Researcher: The target is phosphoserine phosphatase 1 from Vibrio: MKAERFTIIAIRHGETEWNRIGKAQNQLDSPLTMKGKRQMHNVGRYLATQKSLTLNTIYTSQLGRAISSAKTIARYLKVPVISQMELSEFDSEQQRRTMAIQWIQRVSRHHNNENPILLLGHGDWIKTLASLGTPKQIIETPNNGEILRIDIEV

The starting binder is a nanobody: EVQLVESGGGLVQAGGSLRLSCAASGRTDGTFGMGWFRQAPGKERTFVARIQLYDDSTYYADSVKGRFTISRDNAKNTVYLQMNSLKPEDTAIYYCAAGGGGRSESGYDYWGQGTQVTVSS

A model of the two together, with the target as the first chain:
Amino acid sequence: MKAERFTIIAIRHGETEWNRIGKAQNQLDSPLTMKGKRQMHNVGRYLATQKSLTLNTIYTSQLGRAISSAKTIARYLKVPVISQMELSEFDSEQQRRTMAIQWIQRVSRHHNNENPILLLGHGDWIKTLASLGTPKQIIETPNNGEILRIDIEV
Amino acid sequence: EVQLVESGGGLVQAGGSLRLSCAASGRTDGTFGMGWFRQAPGKERTFVARIQLYDDSTYYADSVKGRFTISRDNAKNTVYLQMNSLKPEDTAIYYCAAGGGGRSESGYDYWGQGTQVTVSS
């Protein structure tokens, strides 16, 4: 049986007003700060220069801060943004693991294993995804605007 | 393919300073960060510091915060590690790495051959 290997480029959304003041957002939302907007522009510009990366789609959550961040990057890459429920901010580690596994299964049916998958998501969700990687990555929650590459075998 | 060449290692007394350099050459597509890892005798290689190539944000292992500074010179394609207030515990082979980022070895695709740093008491 052939193992399928996926490279995921995961980006935490830009800084929001509630991130700046240390207020938890969970299922609520606040707008990106000017720093958050700059973070997303810097990411988008940089990814656009990476000519060996074939980035066809940005997957993101249904929360406004994630969608806003993904749309900013999409302008540089000229690719569609697809919102998916599995990528939302969930309260528990076990929920995040379950949703991450379901999401991997969903995108693997529709994605070429040779091209990386671009994900714009939430800090704890990305931390959970990294722990599912091959090899496993034990990390702290990524900062706003941080990019991580995570390799996953399914 | 990225090639990484470290330099600047050596022998130094405790309390001293060294500056490591990592010259990068070749194609850098798909690289989001560069950093330093170190391996002490008989131990696993561990994260030291990282700089993100898209915004120059920096990250450090707790054991080196306040003493080490990572920086880069984009014009020369070179990353630096300024190491101050060196301790015998900093004795290790220091490796430059480049790749997808993070604080885990698995996030880095390209590695230099390493440069020895020895801190004597």

Where does it sit?

Modeller: It covers a target helix carrying N42, V43, Y46 and L47, the loop after it, a strand from G145 to R149, and the loop from P135 to N143. Broadly, the binder's CDR1 meets the helix and the following loop, CDR2 spans helix and strand, and CDR3 reaches the P135 loop and R149. Numbering is sequential along each chain, with no antibody scheme. All structures and binding outcomes here are computed predictions, not measurements.

Researcher: Binder Y59, in CDR2, rests against target N143 and hydrogen-bonds to it. Does the Y59->V variant bind less well than the starting design?

Modeller: No, it is predicted to bind about as well. Valine only grazes N143, which suggests that the tyrosine's contacts there add little. The starting design stays.

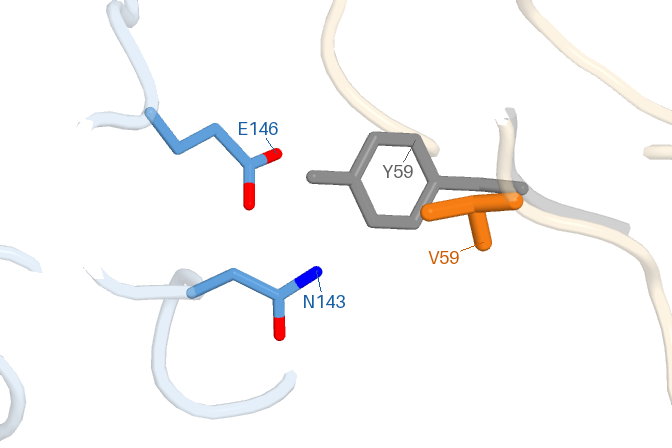
Y59->V near target N143 and E146, with the old side chain gray, the new one orange and target residues blue. Throughout, dashed lines are the polar contacts of just the one model drawn; the description keeps to bonds found in a majority of the models.

Researcher: Binder L53, in CDR2, lies against target Y46. Is binding better after L53->P, or not?

Modeller: Better, yes, in the prediction, and this becomes the best design so far. Proline still meets Y46, while binder F32 loses contact with the target's own L53, and binder Y54 loses a hydrogen bond to the target G145 backbone. The contacts don't explain the gain; proline may stiffen the loop in a suitable shape.

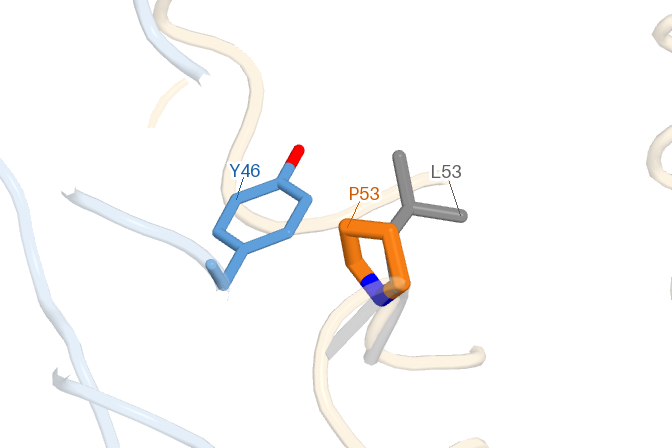
L53->P beside target Y46.

Researcher: Binder G102, in CDR3, only brushes target E146 and L148. True or false: the G102->S variant binds less tightly than the best design so far.

Modeller: False; predicted binding is roughly equal. Serine hydrogen-bonds to target Q137, and binder R103 gains a salt bridge with E146. These polar contacts may only repay the cost of displacing water. Glycine stays.

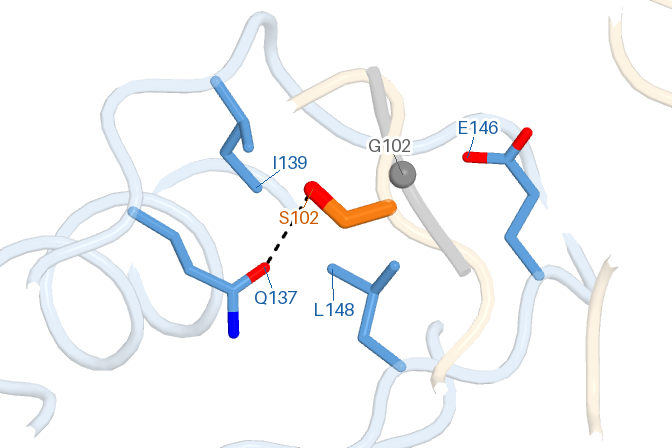
G102->S among target Q137, I139, E146 and L148.

Researcher: Binder S106, in CDR3, touches target P135 and hydrogen-bonds to the backbone of K136. What's the verdict on S106->N?

Modeller: Favourable: predicted binding improves, and the replacement is kept. Asparagine makes both of the same contacts, while binder D55 now meets target N42 and binder S104 meets target Q137. The larger side chain may seat CDR3 better, though the gain could also come from those contacts elsewhere.

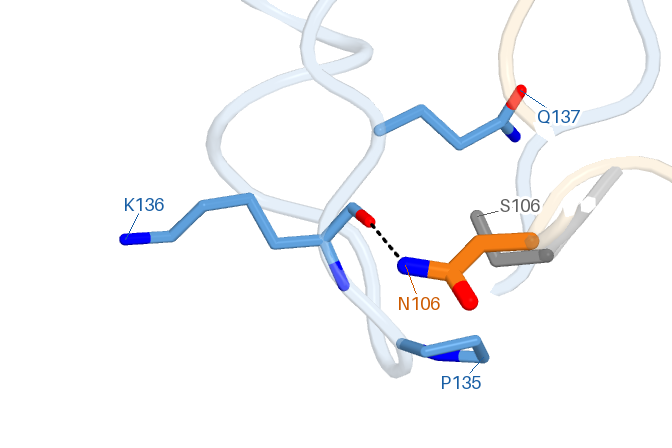
S106->N beside target P135, K136 and Q137.

Researcher: Binder Y54, in CDR2, nestles against target V43, Y46 and I147, and hydrogen-bonds to the I147 backbone. Could Y54->G boost affinity?

Modeller: No, it is expected to reduce binding sharply. Glycine hardly reaches Y46 and I147, and binder S104 comes away from target Q137. Tyrosine probably fills the hydrophobic space between helix and strand while anchoring to the backbone, so it stays.

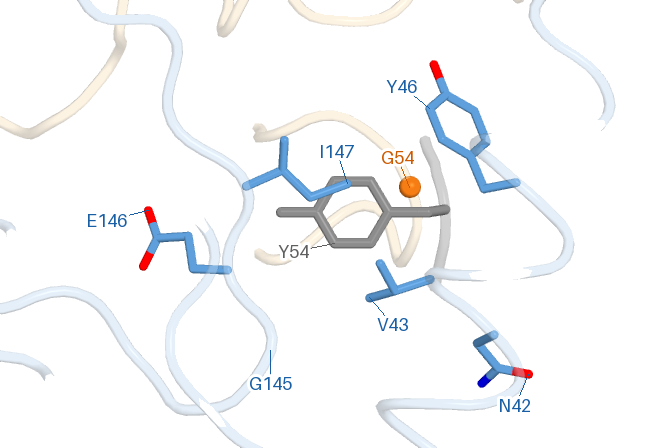
Y54->G among target V43, Y46, I147 and their neighbours.

Researcher: Binder T31, in CDR1, hydrogen-bonds through its backbone to target Y46. Does the T31->I variant bind less well than the best design so far?

Modeller: No, it is predicted to bind better, so I31 joins P53 and N106. The backbone bond persists, and binder Y59 loses its contacts with target N143. No new contact accounts for the improvement; a more hydrophobic side chain that is still beta-branched may suit the loop.

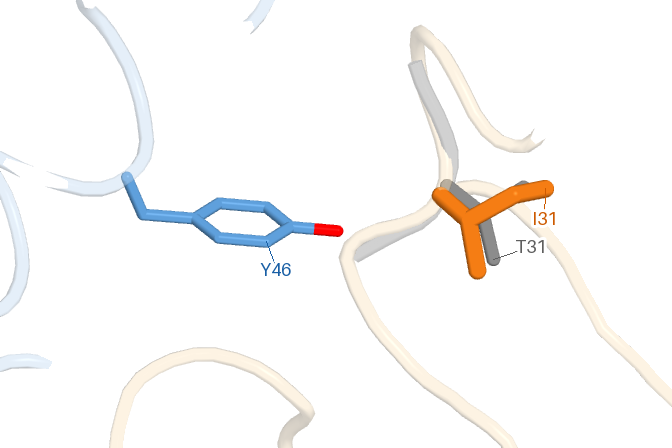
T31->I beside target Y46.

Researcher: Binder N106 sits against target P135 and bonds to the K136 backbone. Is binding better after N106->V, or not?

Modeller: Not better; it is essentially unchanged in the model. Valine gives up the hydrogen bond but lies against both target P135 and Q137, so added packing may make up the difference. Asparagine stays.

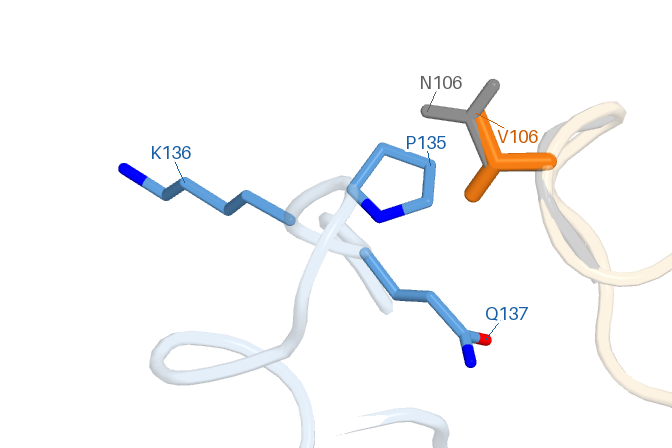
N106->V beside target P135, K136 and Q137.

Researcher: Binder F32, in CDR1, contacts target I9, Y46, L47 and I147. True or false: the F32->N variant binds less tightly than the best design so far.

Modeller: True, it is predicted to bind less tightly, and the binder shifts position. Asparagine still touches Y46 and I147 and hydrogen-bonds to target N42 and the G145 backbone, but leaves I9 and L47. Binder D29 also loses contacts along target Q50 to S52. New polar bonds, here and elsewhere, apparently cannot replace a ring in a hydrophobic patch. Phenylalanine stays.

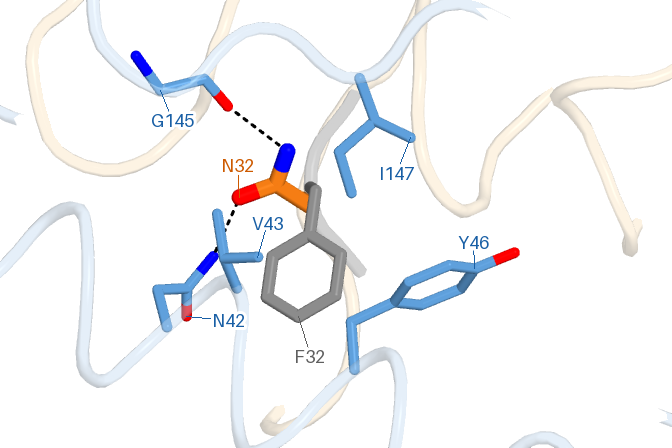
F32->N near target N42, Y46, G145 and I147, with the old binder laid onto the new pose.

Researcher: Binder G100, in CDR3, makes a backbone-to-backbone hydrogen bond with target R149. What's the verdict on G100->D?

Modeller: Unfavourable, with far weaker predicted binding. Aspartate touches R149 without forming a salt bridge, and the backbone bond disappears, as does the one from binder N106 to target K136. Glycine probably lets the two main chains approach closely, and it is retained.

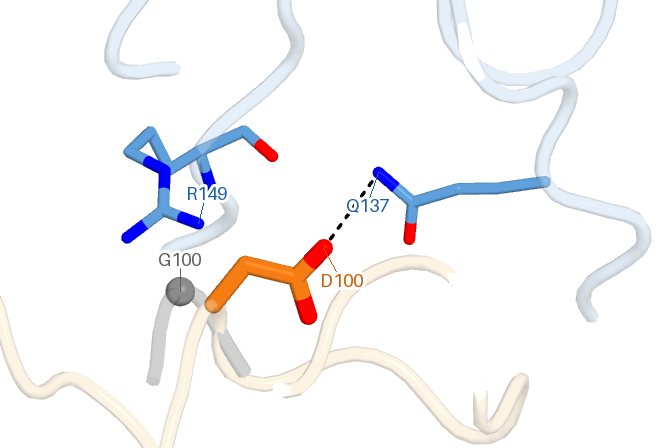
G100->D near target Q137 and R149.

Researcher: Binder I31 bonds through its backbone to target Y46. Could I31->M strengthen binding?

Modeller: No, the model suggests it weakens binding, so isoleucine stays. The backbone bond remains and binder D29 gains contact with target K51, so the contacts offer no explanation. Since methionine is also hydrophobic, isoleucine's compact, branched shape may be part of its advantage.

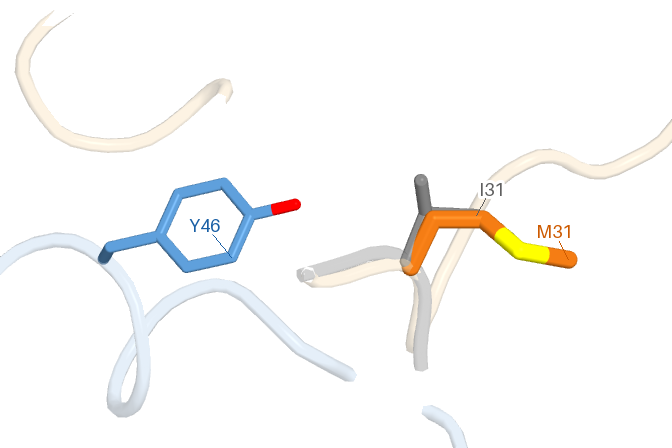
I31->M beside target Y46.

Researcher: Binder Q52, in CDR2, leans on target E146. Does the Q52->L variant bind less well than the best design so far?

Modeller: No, about as well, by prediction. Leucine leans on E146 too, while binder Y59 regains contact with target N143 and binder R103 loses its salt bridge to E146. The amide seems dispensable, but with no gain glutamine stays.

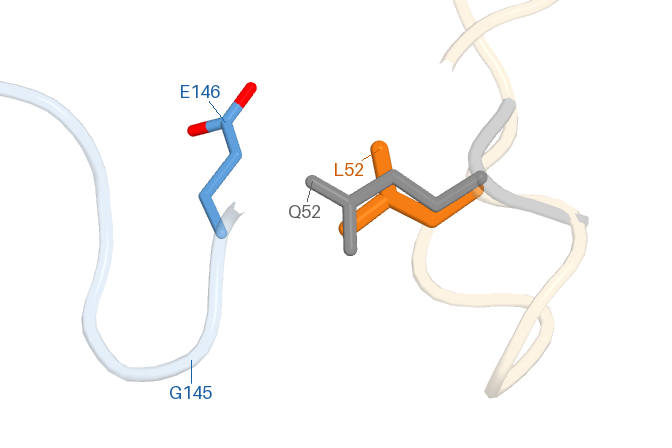
Q52->L beside target G145 and E146.

Researcher: Binder D109, in CDR3, forms a salt bridge with target R149. Is binding better after D109->A, or not?

Modeller: It's predicted to be much worse. Alanine scarcely reaches R149, and binder G100 loses its backbone bond to that same residue, while several CDR1 and CDR2 contacts rearrange. The charge pair probably both attracts the target and holds CDR3 against the strand. Aspartate stays.

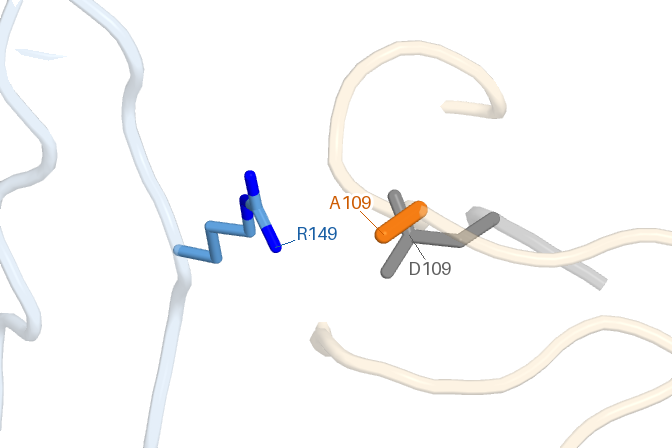
D109->A beside target R149.

Researcher: Binder D55, in CDR2, rests on target N42. True or false: the D55->Q variant binds less tightly than the best design so far.

Modeller: True, computed binding is weaker. Glutamine only skims target Q39, N42, N144 and G145, although binder Y54 recovers its bond to the G145 backbone. Aspartate's shorter length or its charge may fit this spot better, and it remains.

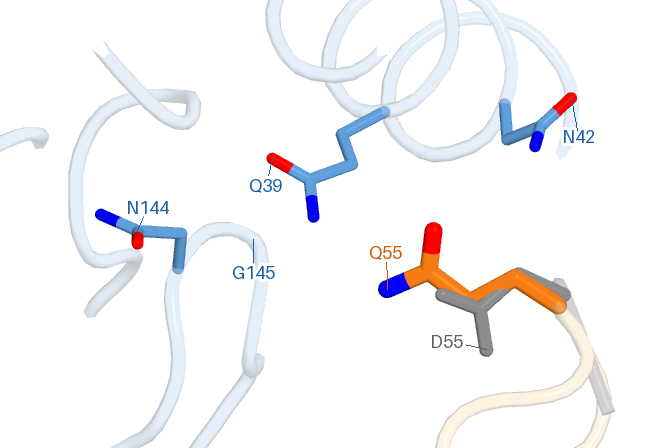
D55->Q among target Q39, N42, N144 and G145.

Researcher: Back at binder G102, with its glancing contact to target E146 and L148, what's the verdict on G102->K?

Modeller: Unfavourable, with weaker modelled binding. Lysine lies against target Q137 and CDR2 gains contacts, but binder N106 comes off target P135. Since serine is tolerated here, lysine's bulk or positive charge is the likely trouble. Glycine stays.

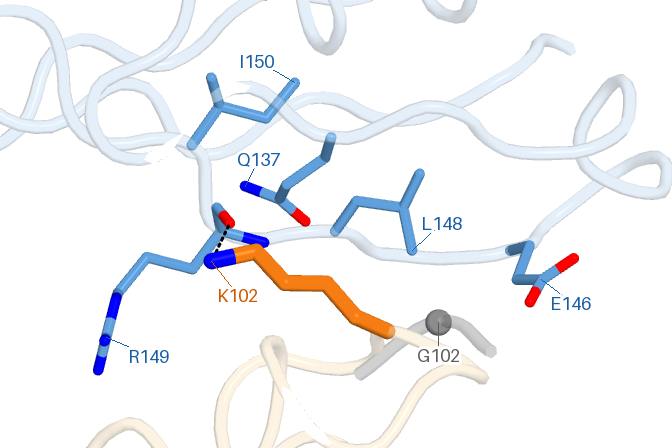
G102->K near target Q137, E146, L148 and R149.

Researcher: Binder D55 still meets target N42. Could D55->L boost affinity?

Modeller: No, it is expected to reduce binding, so aspartate stays. Leucine settles against target Q39 and G145 instead of N42. Both replacements tried here remove the charge and loosen the N42 contact, so either feature could be what matters.

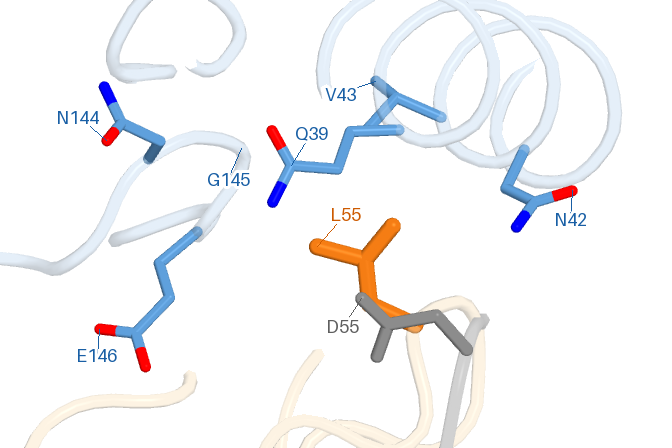
D55->L among target Q39, N42, G145 and their neighbours.

Researcher: Binder G101, in CDR3, lightly brushes target Q137, I147 and L148. Does the G101->V variant bind less well than the best design so far?

Modeller: Yes, far less well in the prediction. Valine presses on L148, and a few contacts appear elsewhere, but binder G100 loses its bond to target R149, binder R103 its salt bridge to target E146, and binder N106 its contact with target P135. The added bulk probably pushes CDR3 out of place, and glycine is kept.

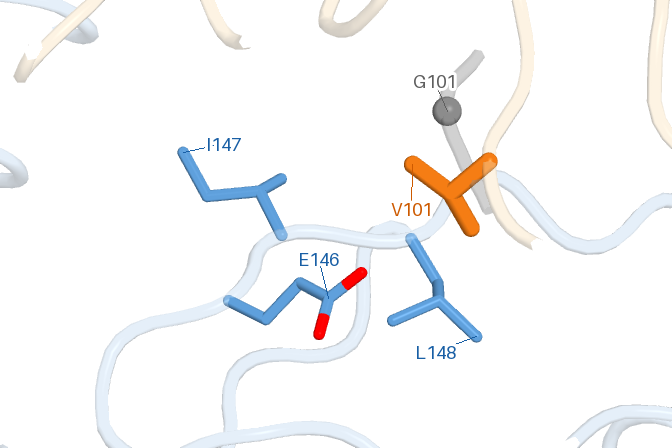
G101->V beside target E146, I147 and L148.

Researcher: Which design is best overall?

Modeller: The one carrying T31->I/L53->P/S106->N. It is predicted to bind far better than the start, with a confidently modelled interface: EVQLVESGGGLVQAGGSLRLSCAASGRTDGIFGMGWFRQAPGKERTFVARIQPYDDSTYYADSVKGRFTISRDNAKNTVYLQMNSLKPEDTAIYYCAAGGGGRSENGYDYWGQGTQVTVSS

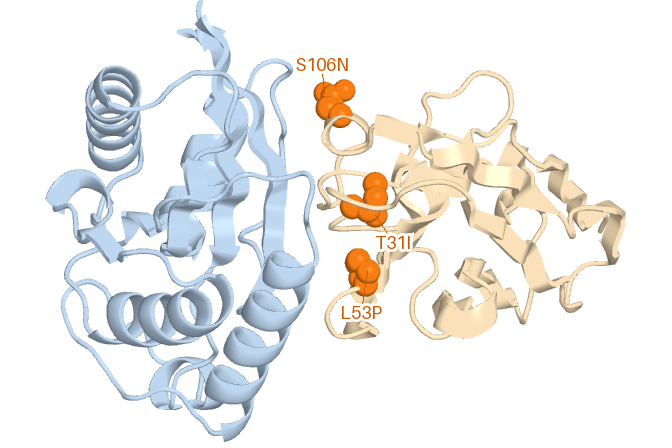
The final complex, with the target pale blue, the binder pale orange and the side chains changed by T31->I/L53->P/S106->N as orange spheres.

Researcher: What does this target want from a binder?

Modeller: The predictions favour aromatic side chains at binder 32 and 54, covering the hydrophobic surface around target Y46 and I147. They also favour aspartate at binder 109 to pair with target R149, and glycines at binder 100 and 101, which probably let CDR3 lie close to the strand.

Around that core, the preferred binder residues are isoleucine at 31, proline at 53, aspartate at 55, and asparagine or valine at 106. Leucine at 52, valine at 59 and serine at 102 are tolerated without benefit.

The predictions argue against stripping either aromatic ring, removing the charge at 109, or crowding 100 and 101, and also against methionine at 31, glutamine or leucine at 55, and lysine at 102. An added contact is a poor trade when it disturbs the aromatic packing or the hold on target R149.